Researcher: This site on a eukaryotic glutaredoxin mixes exposed hydrocarbon with polar and charged groups. A nanobody has to cover the greasy parts while accommodating neighbours that prefer water.

The target sequence: MADEEALKAAYSAKVVVLYTSYVSNQLFEVAWRKLETTLDGRRVAFTKIDGAAPEHKALRTKLWEISGKRDYPQVFVDGAYQGGMDDIQELIESGQFNDIFGKYVEQ

The starting nanobody: QVQLQESGGGLVQPGGSLRLSCAASGSTFSTYAFGWYRQAPGKQRELVAAIFIKGTTHYADSVKGRFTISRDNAKNTVYLQMNSLKPEDTAVYYCTALDMDELEDYWGQGTQVTVSS

Co-folded model of the target and the binder:
Amino acid sequence: MADEEALKAAYSAKVVVLYTSYVSNQLFEVAWRKLETTLDGRRVAFTKIDGAAPEHKALRTKLWEISGKRDYPQVFVDGAYQGGMDDIQELIESGQFNDIFGKYVEQ
Amino acid sequence: QVQLQESGGGLVQPGGSLRLSCAASGSTFSTYAFGWYRQAPGKQRELVAAIFIKGTTHYADSVKGRFTISRDNAKNTVYLQMNSLKPEDTAVYYCTALDMDELEDYWGQGTQVTVSS
């Protein structure tokens, strides 16, 4: 009960990016850095969560349950899964980025 | 769970072109991200190009505009088209695959590319 409310607060009313610092292959790093650069360049305020950090295990598990995926990186807006690096790029190219992220763009 | 086999390396003159292929055997090719690394003698292995599940690409600055990575999911093959080759592109080129779900990577045995006049 209390742990569930603390977990929910960690991804409610914000943009959360789940990434991993445990990289055995640079492709994880490339994907995360491209996503980070995109969000920073568009001035989106976001919280990044390292899924490899032991203190984030419960939150990572919850976010993976929400997305139905165990990959990285994963983007959540107000607790709703929006995709990984490729998916965010598709939102940009289709003109839907501001519909999803605009509330969190810093002016 | 995937095995990778590179081909297409060889000797080429400066300014020439080569196309490397990386054949993947095993399941779930379409759920892997792929990359090409290269390692020249006495140098650290470096990422040259990457292609992600939905086709987003990445290139090292040293090859941008000259190399093109692509994937053919129907043939379970990743390609590296290398144009305008320079002597400094001489290296062993390795294909890599990353299983994003299992956090596992796989590597080919490499193919030699030599650019020399």

Modeller: All structures and outcomes here are computed, not measured. Swaps are always in the binder, and each design is compared with the working design, the best so far.

Researcher: In CDR2, T56 rests against target K34 and M85 and hydrogen-bonds to D86. In CDR3, L98 contacts target N25, L27 and F28. True or false: T56D with L98M would boost affinity.

Modeller: False; predicted affinity falls sharply, and no reliable binding pose emerges. Aspartate may repel target D86, but the two swaps' effects cannot be separated.

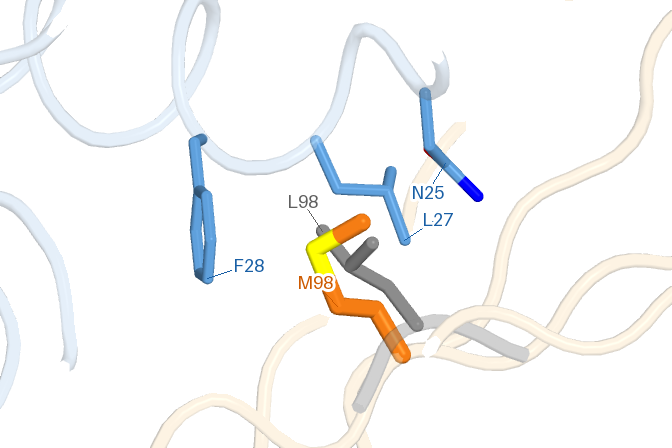
L98M is shown beside target N25, L27 and F28, with the old side chain gray, the new one orange and target residues blue. The close-ups each come from a single predicted structure, whose polar contacts are dashed; the text goes by what most predictions agree on, which may be fewer bonds.

Researcher: F52 in CDR2 lies against target L27, V30, A31 and M85. If we introduce F52E, should we expect improvement?

Modeller: No, expect a steep decline. The binder's placement becomes uncertain, probably because burying a carboxylate among nonpolar side chains is costly.

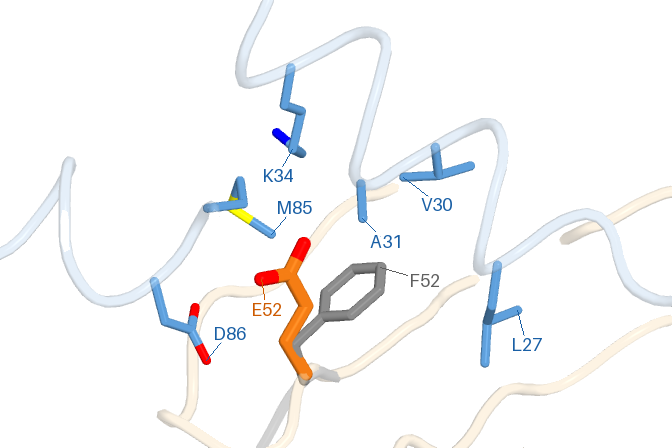
F52E is overlaid on the earlier pose near target L27, V30, A31 and M85.

Researcher: G35 in CDR1 only grazes target L27. What happens when the binder carries G35I?

Modeller: Predicted binding deteriorates badly, with no convincing complex. A branched side chain may not fit where glycine sits, crowding either the target or the nanobody itself.

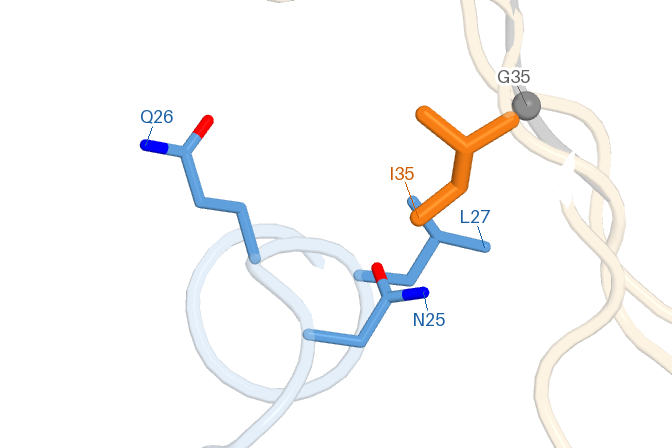
G35I is overlaid on the earlier pose near target N25, Q26 and L27.

Researcher: Back to F52 and its nonpolar patch on the target. Categorise F52L: affinity-enhancing, reducing or neutral.

Modeller: Strongly affinity-reducing, as modelled, and its contacts are uncertain. Leucine is still greasy, so the patch seems to need a ring's breadth as well.

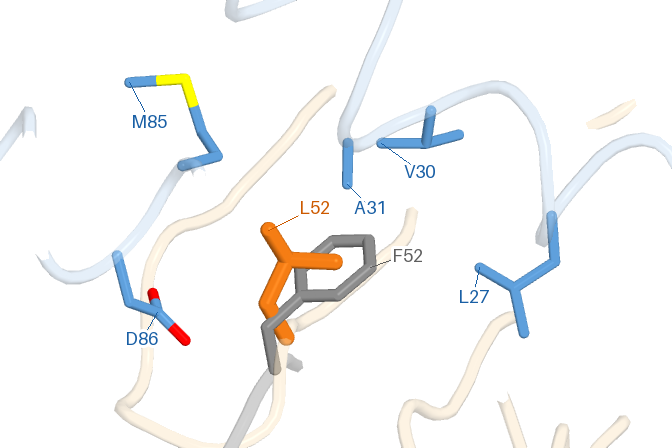
F52L appears with target L27, V30, A31 and M85.

Researcher: F52K also replaces the ring covering target L27 and M85. What is your best estimate: does it strengthen, weaken or preserve binding?

Modeller: Weakens it greatly, by this prediction, leaving no dependable pose. Lysine's hydrocarbon stem probably cannot make up for a missing ring and a charged tip.

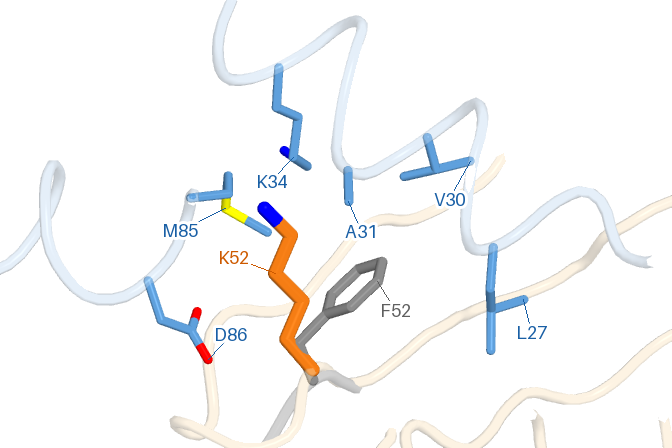
F52K is overlaid on the earlier pose near target L27, V30, K34 and M85.

Researcher: The binder's F34, in CDR1, just brushes target L27. Briefly: F34Y and binding?

Modeller: No real effect is predicted, so F34 stays. Tyrosine makes the same marginal contact, and its hydroxyl apparently adds nothing useful.

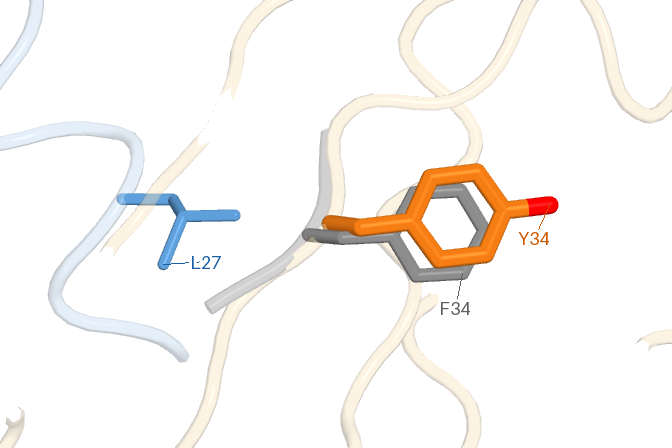
F34Y appears with target L27.

Researcher: D105 in CDR3 sits against target N25. True or false: D105Q would raise affinity.

Modeller: False; computed affinity stays about level. Glutamine hydrogen-bonds to N25, but binder Y37 and T96 lose their bonds to it, and Y37 trades its bond to target Q26's backbone for another with that residue. Gains and losses may cancel. D105 stays.

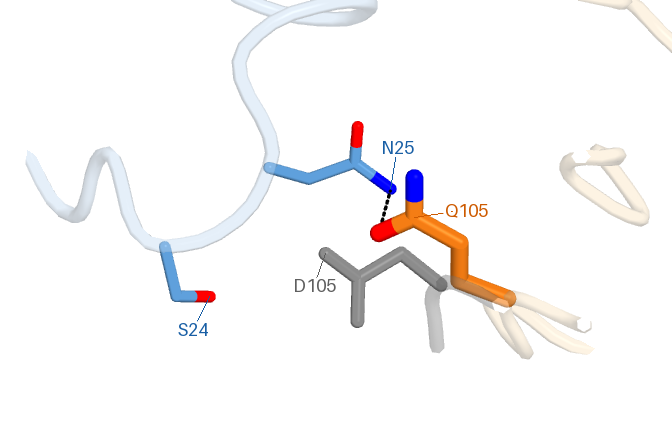
D105Q appears with target S24 and N25.

Researcher: If D105L replaces that same aspartate beside target N25, should the binder improve?

Modeller: No, expect a decline, with no trustworthy pose. Leucine's side chain cannot hydrogen-bond, which probably suits this polar corner less than aspartate or glutamine.

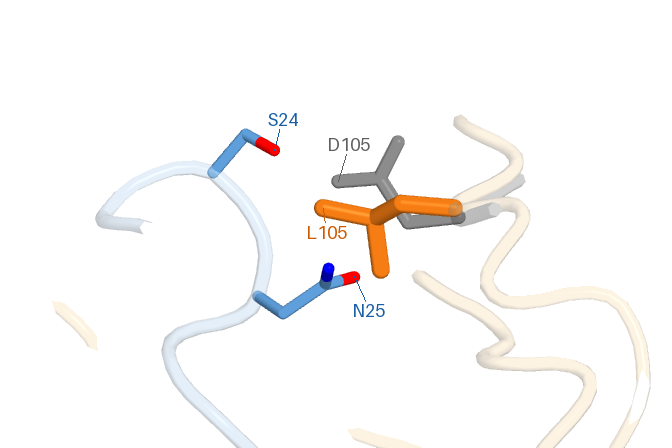
D105L appears with target S24 and N25.

Researcher: In CDR2, T56 touches target K34, M85 and D86, while H58 touches target V30 and K34. What happens with T56W and H58P together?

Modeller: Modelled binding deteriorates, and the interface is unresolved. Tryptophan could crowd the surface, or proline could distort the binder's strand; either might be responsible.

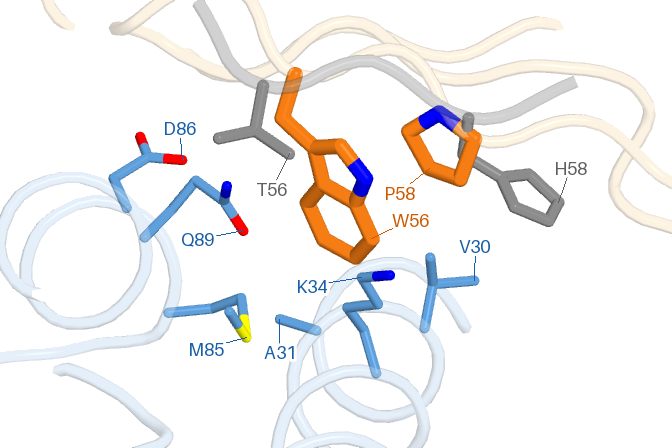
T56W and H58P appear with target V30, K34, M85 and D86.

Researcher: D101 in CDR3 lies close to target D71. How would you categorise D101S?

Modeller: Affinity-enhancing, in the prediction. Serine only skims target R70 and D71, so the gain likely comes from removing repulsion between two negative charges. D101S enters the working design.

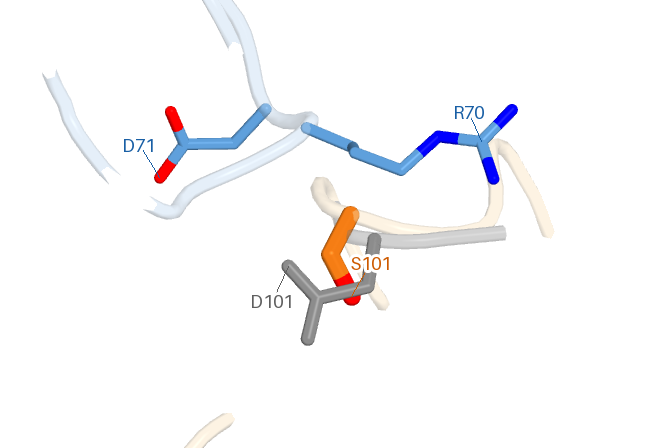
D101S appears with target R70 and D71.

Researcher: F52 still covers target L27, V30, A31 and M85. Your best estimate for F52Y?

Modeller: It preserves binding, by this computed estimate. Tyrosine retains those contacts and hydrogen-bonds to the backbone of L27 and A31, while binder L98 loses touch with target N25. The new bonds may only repay the cost of stripping water from the hydroxyl. The working design is unchanged.

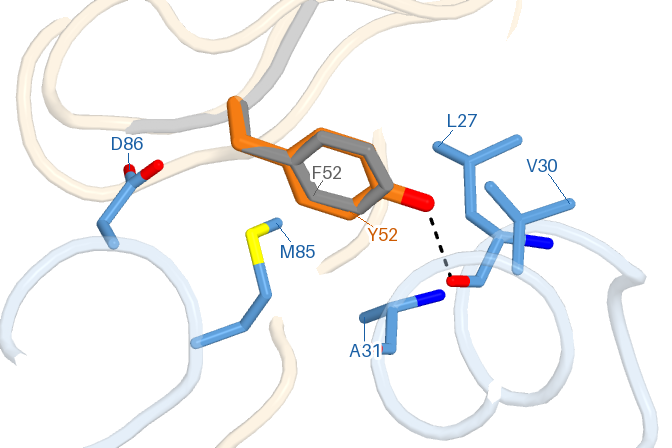
F52Y appears with target L27, V30, A31 and M85.

Researcher: Briefly, on that same target patch: F52N and binding?

Modeller: Severe impairment is predicted, without a credible pose. A small polar amide probably leaves the greasy surface poorly covered.

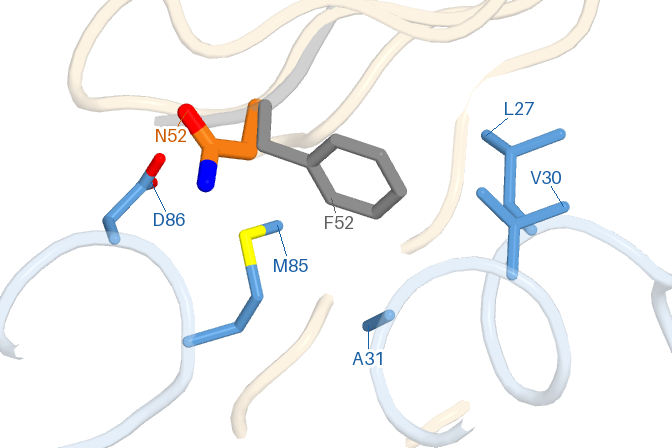
F52N is overlaid on the earlier pose near target L27, V30, A31 and M85.

Researcher: L103 in CDR3 leans on target F28. True or false: L103V would boost affinity.

Modeller: False; predicted affinity goes down. Valine still meets F28, so the contacts alone don't explain it, though a shorter side chain may fit less snugly.

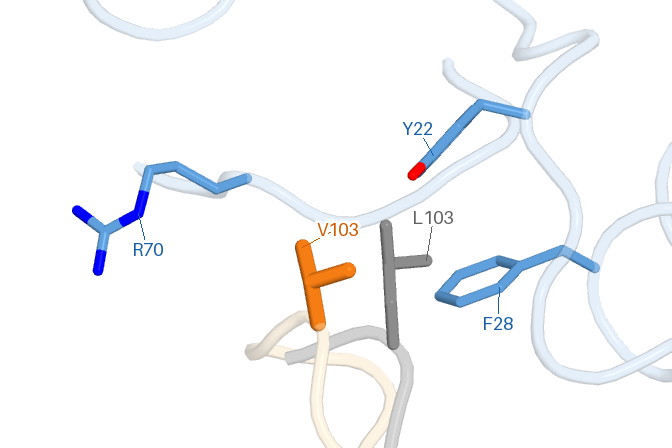
L103V appears with target Y22, F28 and R70.

Researcher: F52H changes the kind of ring facing target L27, V30, A31 and M85. Should we expect improvement?

Modeller: No, expect a large decline, with the binder's position in doubt. Aromaticity alone seems insufficient, since histidine is smaller and much more polar than phenylalanine.

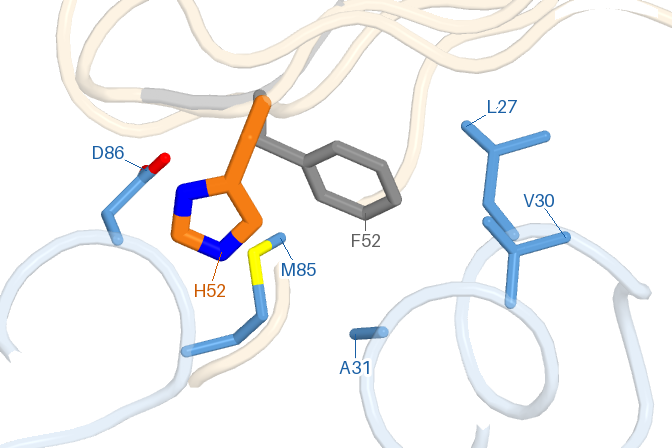
F52H is overlaid on the earlier pose near target L27, V30, A31 and M85.

Researcher: H58 contacts target V30 and K34, and D105 now both touches and hydrogen-bonds to target N25. What happens with H58L plus D105N?

Modeller: Binding is expected to deteriorate. Leucine keeps histidine's contacts, while asparagine stays against N25 but bonds to target S24's backbone instead. In the binder's framework, Y37 loses its bonds to target N25 and Q26, and L47 exchanges contact with Q26 for target V30. The disturbed polar network may be the cost, but neither swap can be singled out.

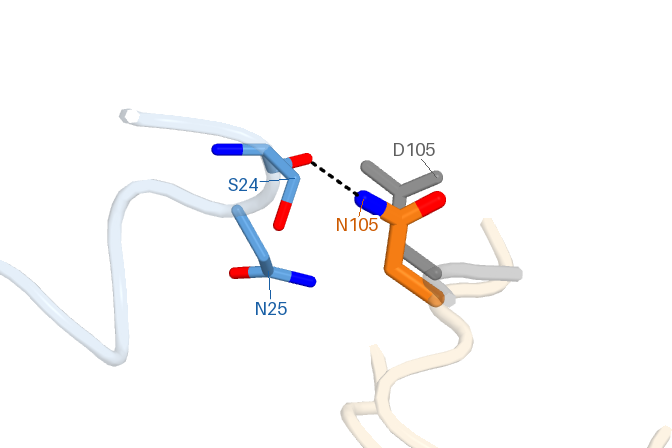
D105N appears with target S24 and N25.

Researcher: S101 makes only glancing contact with target R70 and D71. Categorise S101F.

Modeller: Affinity-reducing, as computed. Phenylalanine reaches target K69, but a bulky nonpolar ring probably suits this charged loop less than serine does.

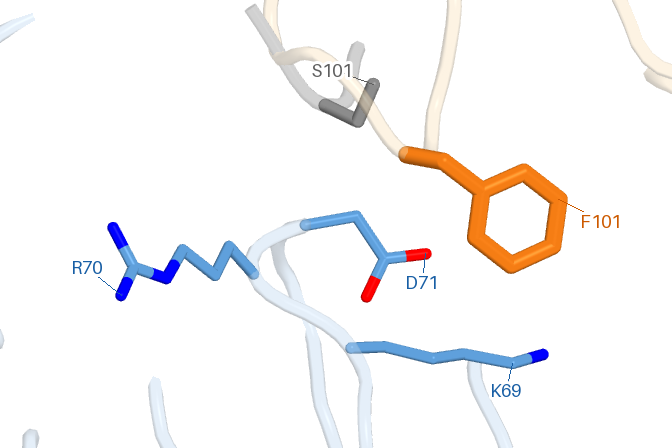
S101F appears with target K69, R70 and D71.

Researcher: Returning to L103, against target F28: does L103H strengthen, weaken or preserve binding?

Modeller: Strengthens it, by this prediction. Histidine contacts target F28 and Y72 and hydrogen-bonds to R70's backbone. A ring that can both meet aromatics and form a polar bond seems to suit this spot, even though binder Y37 loses its bonds to target N25 and Q26, and binder T96 its bond to N25. L103H joins D101S in the working design.

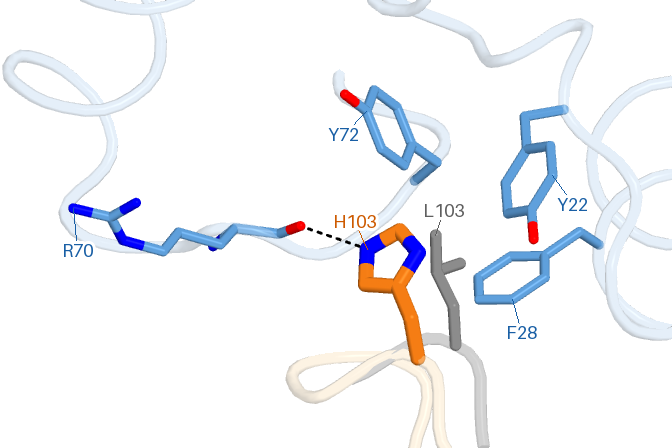
L103H appears with target F28, R70 and Y72.

Researcher: A50 in CDR2 now scarcely reaches target L27. Briefly: A50L and binding?

Modeller: It impairs predicted binding heavily, and no clear pose remains. A light contact need not mean spare room, and leucine probably overfills the space.

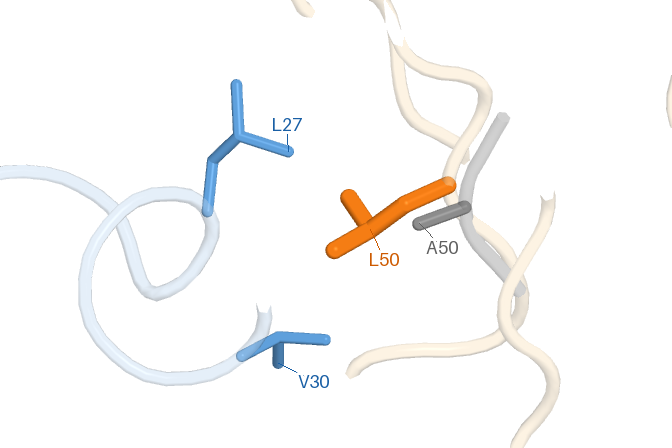
A50L appears with target L27 and V30.

Researcher: F52 covers target L27, V30, A31 and M85, while T56 touches target K34 and M85 and hydrogen-bonds to D86. True or false: F52Y with T56V would boost affinity.

Modeller: True, predicted affinity goes up, and both swaps are kept. Tyrosine holds the patch and again bonds to the backbone of L27 and A31. Valine gives up threonine's hydrogen bond but nestles against target K34, M85, D86 and Q89. Binder Y37 regains its bonds to target N25 and Q26 and rests against Q26. Since F52Y alone is neutral in an earlier design, valine or the pairing may explain the gain, but no design isolates T56V.

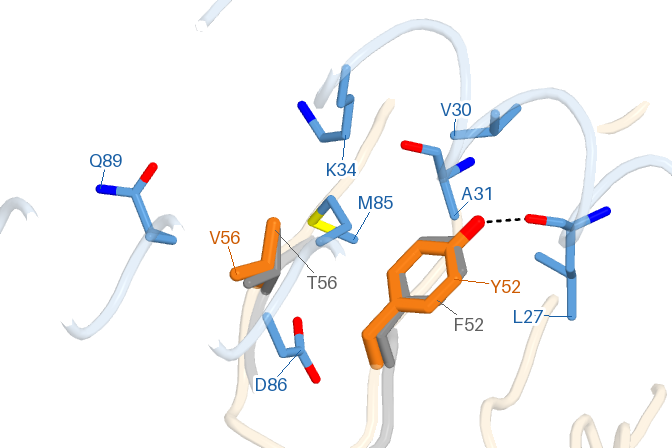
F52Y and T56V appear with target L27, A31, K34, M85, D86 and Q89.

Researcher: Which design is best overall?

Modeller: The one carrying F52Y, T56V, D101S and L103H. Its predicted binding is far better than the starting nanobody's, and its interface is modelled with confidence.

Its sequence: QVQLQESGGGLVQPGGSLRLSCAASGSTFSTYAFGWYRQAPGKQRELVAAIYIKGVTHYADSVKGRFTISRDNAKNTVYLQMNSLKPEDTAVYYCTALDMSEHEDYWGQGTQVTVSS

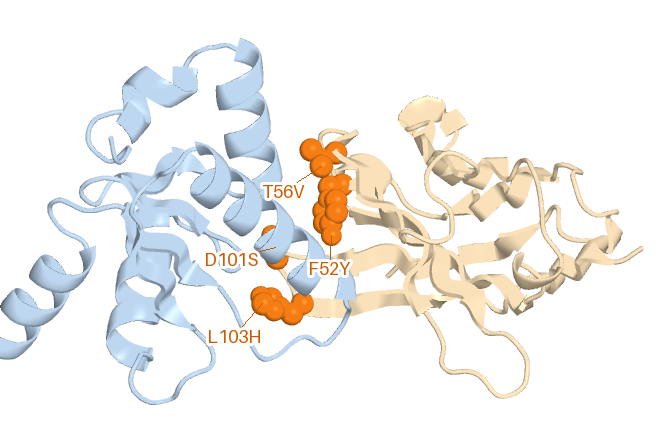
The whole final complex shows the target in pale blue and the binder in pale orange, with side chains that differ from the start as orange spheres.

Researcher: What does this target want from a binder?

Modeller: The predictions favor phenylalanine or tyrosine at binder position 52, spread over target L27, V30, A31 and M85, with valine at 56 working alongside the tyrosine. In CDR3, L98 and M100 cover target F28, and histidine at 103 links that ring's neighbourhood to target Y72 and R70's backbone. Position 101, near target D71, does best with small, uncharged serine.

Polar contacts surround this core. Binder Y37, T96 and D105 hydrogen-bond to target N25, and glutamine is tolerated at 105. Binder K54 forms salt bridges with target D87 and E90, although no swap tests their worth.

The predictions argue against charged, aliphatic or smaller polar residues at binder position 52, bulky replacements at 35 and 50, an acid or a large greasy ring at 101, shortening 103 to valine, and leucine at 105. They favor matching each patch in size and polarity, since an added contact alone does not ensure a gain.